User: The target is a type II toxin-antitoxin system PemK/MazF family toxin from the Terrabacteria group.

Target sequence: MKPSDIVLIRFPQADLKSGKLRPALIIAISPSRHRDLLLALISSRLHQATLGFDKIINTSDSDYITTGLKVASLIRLGRLTSVESSVINARLANISPERLIRIKNLLINWLRK

Starting nanobody, numbered sequentially along the chain: QVQLQESGGGLVQAGGSLRLSCAASGSTEGVNLYGWYRQAPGKQRELLASINRGGGTSYADSVKDRFTISRDNAKNTVYLQINSLKPEDTAVYYCNSVFLLPSLSVDEYWGQGTQVTVSS

Co-folded model of the target and the binder:
Amino acid sequence: MKPSDIVLIRFPQADLKSGKLRPALIIAISPSRHRDLLLALISSRLHQATLGFDKIINTSDSDYITTGLKVASLIRLGRLTSVESSVINARLANISPERLIRIKNLLINWLRK
Amino acid sequence: QVQLQESGGGLVQAGGSLRLSCAASGSTEGVNLYGWYRQAPGKQRELLASINRGGGTSYADSVKDRFTISRDNAKNTVYLQINSLKPEDTAVYYCNSVFLLPSLSVDEYWGQGTQVTVSS
Repeated sequence: MKPSDIVLIRFPQADLKSGKLRPALIIAISPSRHRDLLLALISSRLHQATLGFDKIINTSDSDYITTGLKVASLIRLGRLTSVESSVINARLANISPERLIRIKNLLINWLRK
Repeated sequence: QVQLQESGGGLVQAGGSLRLSCAASGSTEGVNLYGWYRQAPGKQRELLASINRGGGTSYADSVKDRFTISRDNAKNTVYLQINSLKPEDTAVYYCNSVFLLPSLSVDEYWGQGTQVTVSS
């Protein structure tokens, strides 16, 4: 598992055992011993994008095919979660290194506000 | 819809090997991921290996040095080679397929399982 991977995760309500599988992007790996993964959810609901903040992957983008996504998709940069790698169900695909850099820059700018 | 049928299980002595097969039929063109799981009695089902549409593979740490997932696209079949078997590997082995829908919800389809029994 590495930053840029698109993974499937069960987002549980109360206990990680009962949630539905959803796609998420690995943004970063914690430097701590636990090496938790920082994830952003991926959604098809593009109208929920925060202007100038959330990142949209369009079907015309050069890295779209490598994502395995079936539709233009929103990377929810305001919906981050930190998880142990054991809760990752599978790795589907990945985004480009260039897109990961742009996403990290957006997050850095947000945190400085 | 996708239908999955596992085969290749059976009784084997410790140290032995089996190749499990998962034949996929139906609307297989859009499948994003195939996976192999196992479940021993009284335990939770655990993911062992997965293979994505691009051929990328992932393995659970407990099996990564002994198990190999592969597929034959012409036959619509996914394989799990399981080597150096131990009695602890005794379980029902399940194949799973994953579709990512345009809504980005996930449809999962499961086979009925194949029993692997490892004698000491």

All structures and outcomes here are predictions from a structural model, plausible but untested by experiment.

What do the binder swaps R53L and L100N do together?

Reply: Predicted binding is greatly reduced. In the starting binder, Leu100 of CDR3 rests against target Pro23 and Leu69, and its backbone hydrogen-bonds to target Lys70. Binder Arg53, in CDR2, puts a like charge near that lysine. The candidate has no reliable pose. Replacing a hydrophobic contact with polar asparagine is a plausible cause, though the swaps come as a pair.

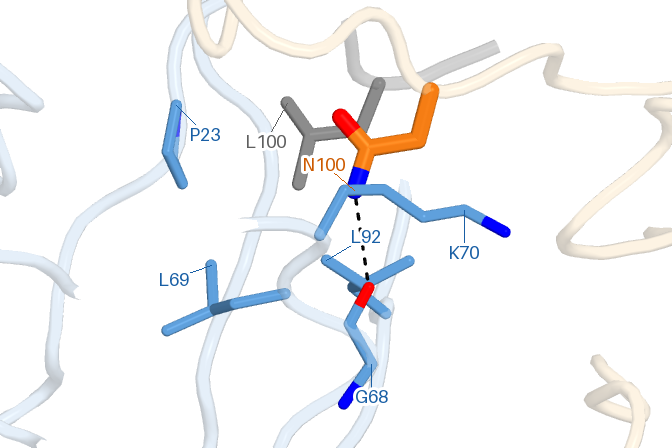
L100N near target Pro23, Leu69 and Lys70, with the old side chain gray, the new one orange and target residues blue. Throughout, dashed lines are the polar contacts of just the one model drawn; the discussion ignores those that don't recur across predictions.

User: What if R53L is paired with S58V?

Reply: Predicted binding is essentially unchanged, so the start remains the running best. In CDR2, Leu53 removes the like charge but finds no lasting partner. Val58 reaches target Met1, Ala90 and Arg91, where serine has no stable contact, while binder Asn32 loses its hydrogen bond to the target's Gly68 backbone. Since R53L is tolerated here, L100N is the likelier cause of the previous drop.

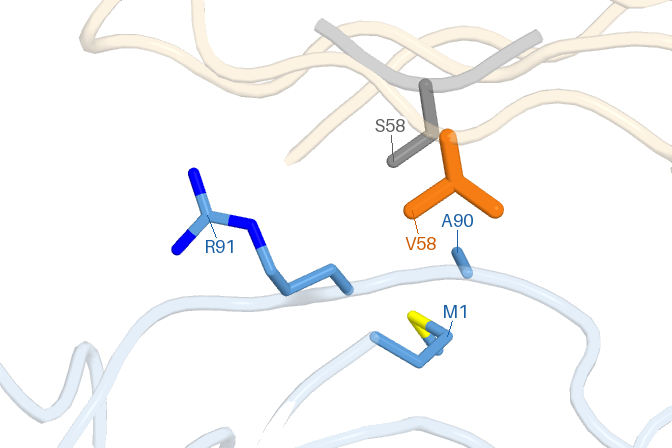
S58V with target Met1, Ala90 and Arg91.

User: And S58W alone?

Reply: It scores about level with the running best and is not kept. The large ring lies against target Arg91, and binder Leu33 reaches target Leu92. However, binder Tyr37 and Leu47 let go of target Asn89, and binder Leu100 loses its backbone bond to target Lys70. The gains and losses may cancel.

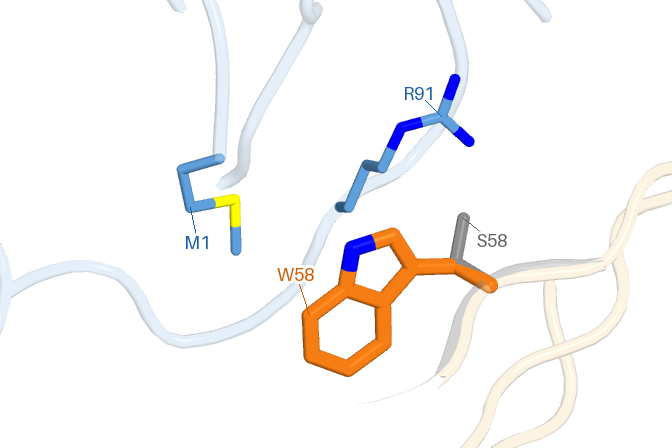
S58W with target Met1 and Arg91, the old binder overlaid on the new pose.

User: How do L33F and V106I fare?

Reply: This candidate scores below the running best. Binder Leu33, in CDR1, normally touches target Ala90, and binder Val106, in CDR3, touches target Leu21. Both swaps add hydrophobic bulk, so crowding is possible, but the modelled pose is too uncertain to show it or to single out either swap.

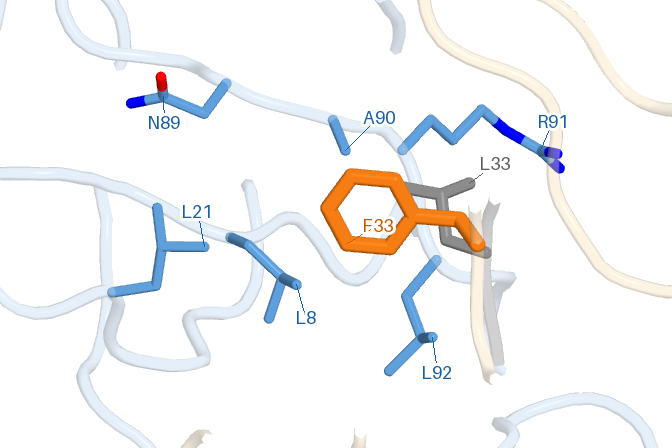
L33F with target Leu8, Ala90 and Leu92.

User: What about S50R?

Reply: Predicted binding is improved, and this becomes the running best. Ser50, in the binder's CDR2, only grazes target Ala90. The longer arginine settles against it and hydrogen-bonds to both the side chain and backbone of target Asn89. That reach apparently outweighs the contacts that framework Tyr37 and Leu47 lose with the same asparagine. Binder Leu33 also shifts from target Ala90 to Leu92.

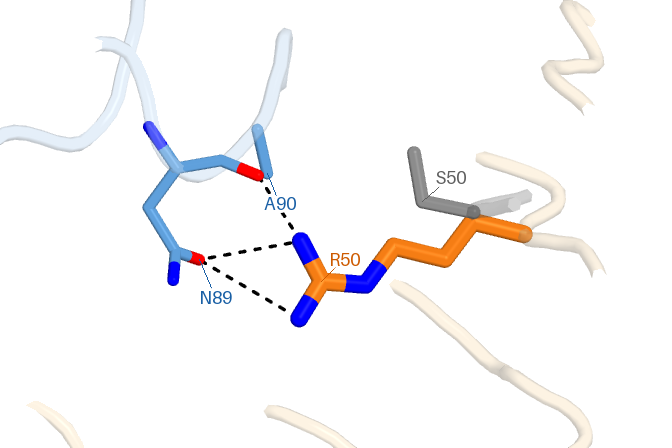
S50R with target Asn89 and Ala90.

User: From there, what happens with R50N and N52Y?

Reply: The pair is predicted to be severely damaging. Binder Arg50 holds target Asn89 and Ala90, while its CDR2 neighbor Asn52 just brushes target Arg91 and Leu92. With both replaced, no dependable pose emerges. Asparagine may be too short to stand in for arginine, or tyrosine too large for its site.

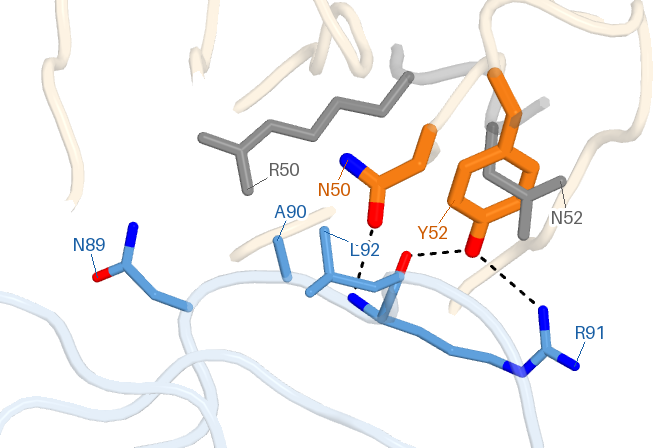
R50N and N52Y with target Asn89, Ala90, Arg91 and Leu92.

User: What does L104P do?

Reply: It is expected to hurt badly. Leu104, in the binder's CDR3, nestles among target Pro23, Ile42, Ser43 and Ser44, and the proline candidate cannot be placed with confidence. Proline has less reach and restricts the backbone, so it probably gives up this packing, distorts the loop, or both.

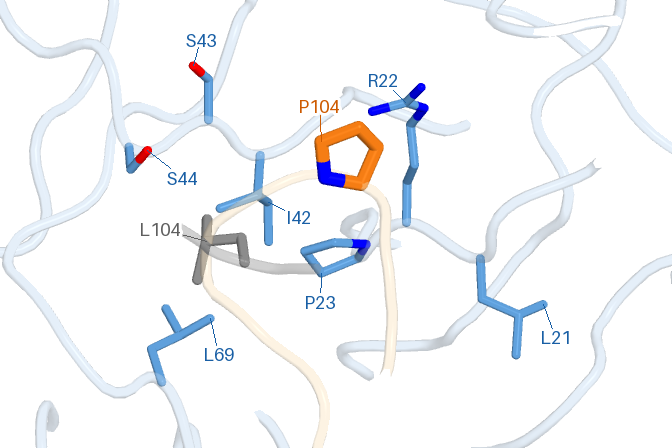
L104P overlaid on the earlier design's pose, with target Pro23, Ile42, Ser43 and Ser44.

User: And V98A?

Reply: The candidate is inferior by the score. Val98, in the binder's CDR3, lightly touches target Leu8, and alanine keeps no stable contact. Binder Leu33 and Asn52 gain contacts, but Gly30 and Asn32 in CDR1 lose their hydrogen bonds to the target loop carrying Gly68 and Lys70. Valine may therefore help position the binder's loops despite touching little itself.

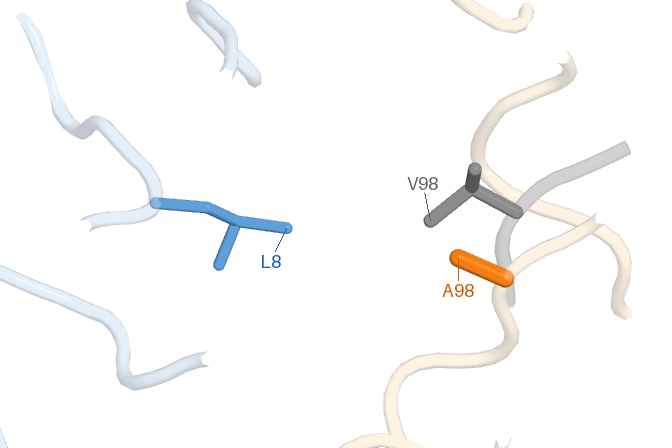
V98A with target Leu8.

User: How does S103D compare?

Reply: It is predicted to be tolerated, without a gain, and is not carried forward. Serine and aspartate at this CDR3 position both merely skim target Ser44, so the added charge seems to have no partner.

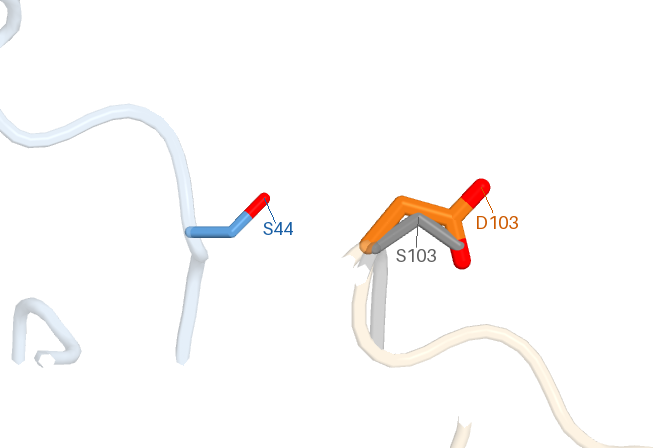
S103D with target Ser44.

User: What about S58N with V106T?

Reply: This candidate scores above the running best and replaces it. Binder Asn58 touches target Met1 and hydrogen-bonds to the target's Asn89 backbone, contacts that serine lacks. Binder Thr106 keeps valine's contact with target Leu21, gives up target Leu8, and adds a hydrogen bond to the Leu21 backbone. Elsewhere, binder Tyr37 gains a bond to target Arg10, while CDR1 loses bonds to target Gly68 and Lys70. Both new side chains plausibly suit exposed strand backbone, but neither can be credited alone.

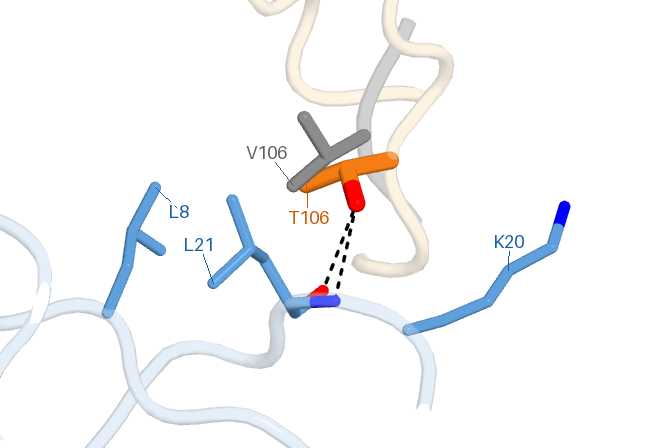
V106T with target Leu8, Lys20 and Leu21.

User: What is the effect of P102E?

Reply: Predicted binding stays about the same, and the running best keeps its proline. Either residue at this CDR3 position makes only glancing contact with target Ser44, Lys70 and Val71. Glutamate forms no salt bridge, so simply being near a lysine appears insufficient.

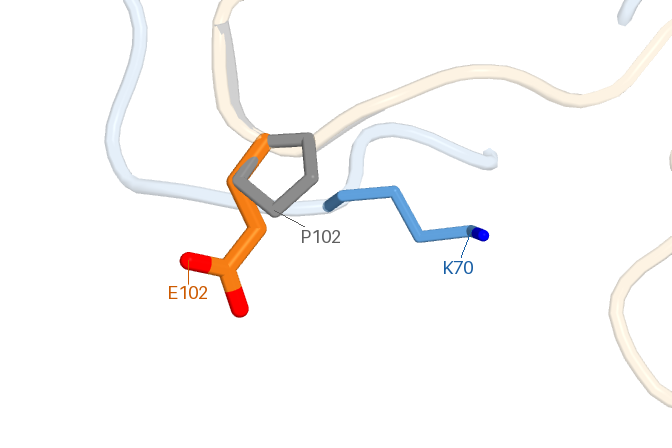
P102E with target Lys70.

User: And R50Y?

Reply: Predicted binding is reduced. The tyrosine lies along target Asn89, Ala90 and Arg91 and bonds to the Arg91 backbone, but arginine's hydrogen bond to Asn89 disappears. So do the bonds from binder Tyr37 to target Arg10 and from binder Asn58 to target Asn89. This polar network seems worth more than extra packing, even though binder Arg50 sits near the like charge of target Arg10.

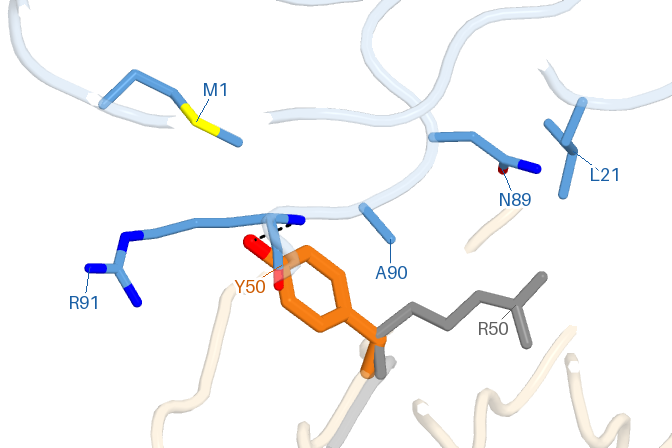
R50Y with target Asn89, Ala90 and Arg91.

User: How do L100F and T106V do together?

Reply: They score far below the running best. Binder Leu100 fits against target Pro23, Leu69 and Lys70, where phenylalanine may be too bulky, and Val106 lacks threonine's hydroxyl for bonding to the target's Leu21 backbone. There is no trustworthy pose to inspect. Earlier designs dock with Val106, so suspicion falls more on Phe100.

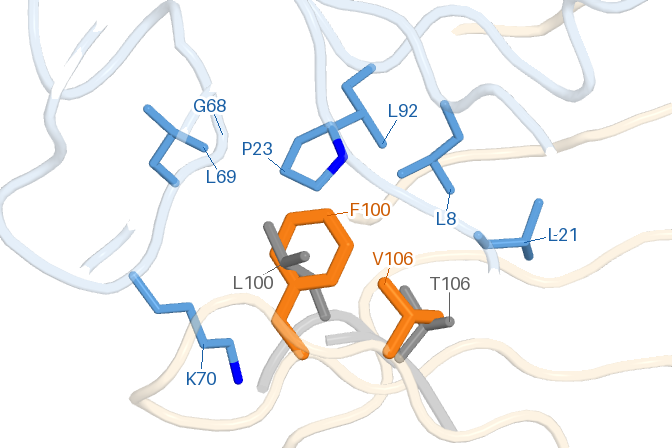
L100F and T106V with target Leu21, Pro23, Leu69 and Lys70.

User: What about N32S and T106S?

Reply: The pair is predicted to be advantageous, and both swaps join the running best. Binder Ser106 retains threonine's packing and hydrogen bond with target Leu21, and its own backbone now bonds to target Lys20. Binder Ser32 only brushes target Lys70 and Leu92, giving up asparagine's firmer contacts. Meanwhile, binder Gly30 regains its backbone bond to target Lys70, and binder Asn58 bonds to the target's Arg91 backbone. The gain may come from these backbone interactions, but neither swap is isolated.

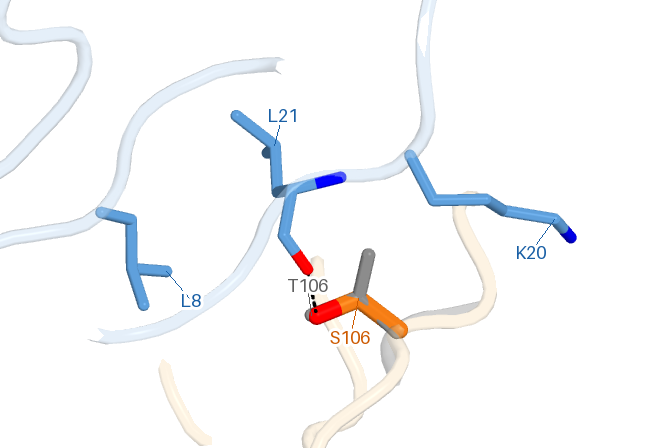
T106S with target Leu8, Lys20 and Leu21.

User: What happens with R50S and L104Y?

Reply: Together they are expected to hurt. Binder Tyr104 keeps leucine's packing partners and adds hydrogen bonds to target Arg22, Lys70, Val71 and Ser73. Binder Ser50 bonds to the target's Asn89 backbone but loses arginine's packing and its bond to that side chain. Binder Gly30 and Leu33 also lose contacts. Given the earlier benefit of S50R, reversing it probably contributes, leaving tyrosine's own effect unknown.

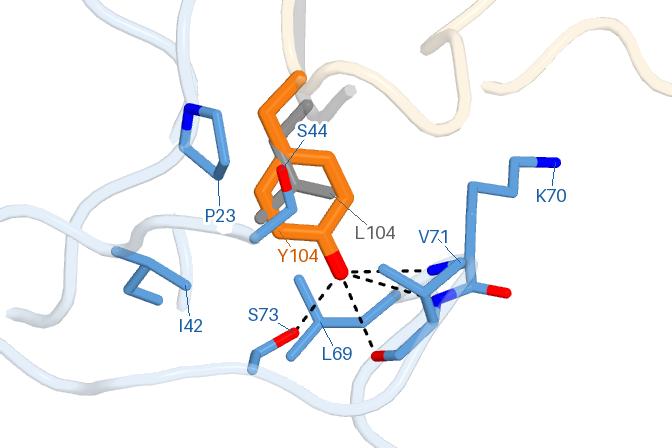
L104Y with target Pro23, Ile42, Lys70, Val71 and Ser73.

User: And L100Y with S106L?

Reply: Predicted binding is sharply reduced, with no convincing pose. Tyrosine may not fit where binder Leu100 meets target Leu69 and Lys70, echoing the phenylalanine candidate. Leu106 adds bulk and removes the hydroxyl where binder Ser106 bonds along target Lys20 and Leu21. Either swap, or both, could be responsible.

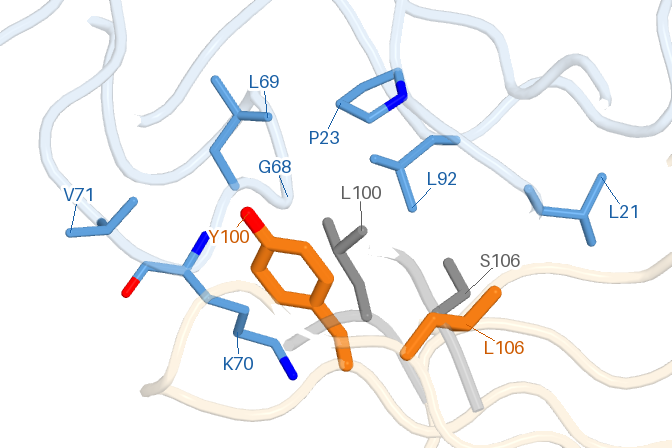
L100Y and S106L overlaid on the earlier design's pose, with target Leu21, Pro23, Leu69 and Lys70.

User: What does S32D do?

Reply: It is superior by the score and becomes the running best. Where binder Ser32 hardly reaches target Lys70 and Leu92, aspartate forms a salt bridge with the lysine. That charge pairing likely explains the gain, even though binder Gly30 loses its backbone bond to the same lysine and binder Arg53 again brings a positive charge close.

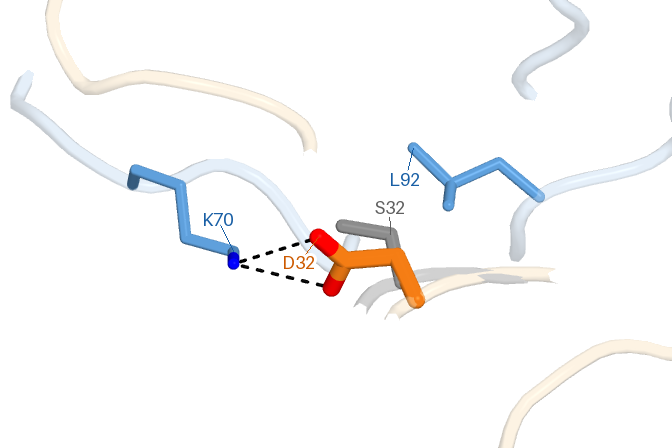
S32D with target Lys70 and Leu92.

User: How do L101W and L104I fare?

Reply: This candidate is far inferior by the score. In CDR3, Leu101 grazes target Lys70, while tryptophan makes no lasting contact. Binder Ile104 retains only target Ser43, losing Pro23, Ile42, Ser44, Leu69 and Val71, and binder Thr57, Asn58 and Leu100 also lose contacts. Isoleucine branches closer to the backbone than leucine and may fit this site poorly, though tryptophan could share the blame.

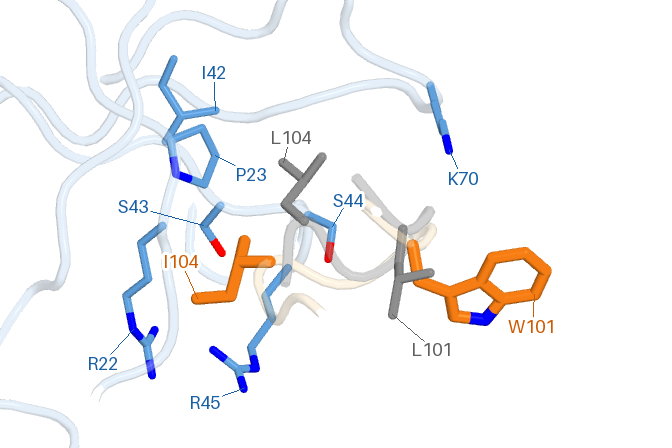
L104I and L101W with target Pro23, Ile42, Ser43, Ser44 and Lys70.

User: Which design is best overall?

Reply: The one carrying N32D, S50R, S58N and V106S relative to the start. It scores far above the starting nanobody, and its interface is predicted with confidence.

Final sequence: QVQLQESGGGLVQAGGSLRLSCAASGSTEGVDLYGWYRQAPGKQRELLARINRGGGTNYADSVKDRFTISRDNAKNTVYLQINSLKPEDTAVYYCNSVFLLPSLSSDEYWGQGTQVTVSS

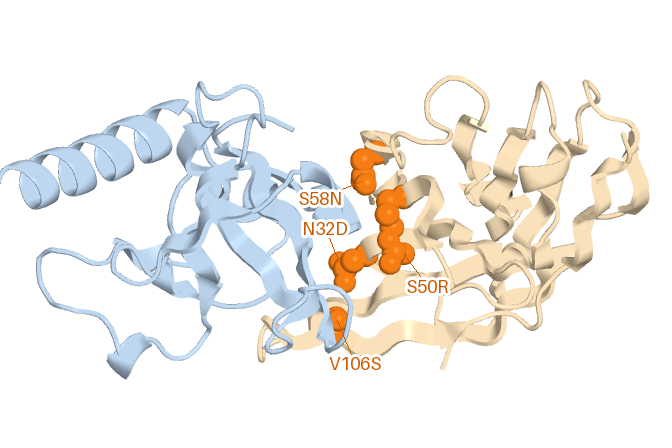
The whole final complex, with the target pale blue, the binder pale orange and side chains that differ from the start as orange spheres.

User: What does this target want from a binder?

Reply: The predictions favor closely fitted hydrophobic contacts flanked by polar ones. In CDR3, they favor Leu100 against target Leu69 and Lys70, and Leu104 among target Pro23, Ile42, Leu69 and Val71, with valine retained at binder position 98.

Single swaps support an acidic side chain at binder position 32, facing target Lys70, and a long hydrogen-bond donor, arginine, at position 50, facing target Asn89. Paired swaps suggest small polar residues that bond to the target's strand backbone: Asn58 beside target Asn89 and Arg91, and Ser106 beside target Leu21. Binder Asp107 and Glu108 also form modelled salt bridges with target Lys20 and Arg10, respectively, though no swap tests them.

The predictions disfavor proline at binder position 104, alanine at 98 and tyrosine at 50. Less certainly, because these come in pairs, they argue against asparagine or aromatic rings at 100, isoleucine at 104 and larger hydrophobic residues at 106. Extra hydrophobic packing at 58 and unpartnered negative charges at 102 or 103 bring no predicted benefit.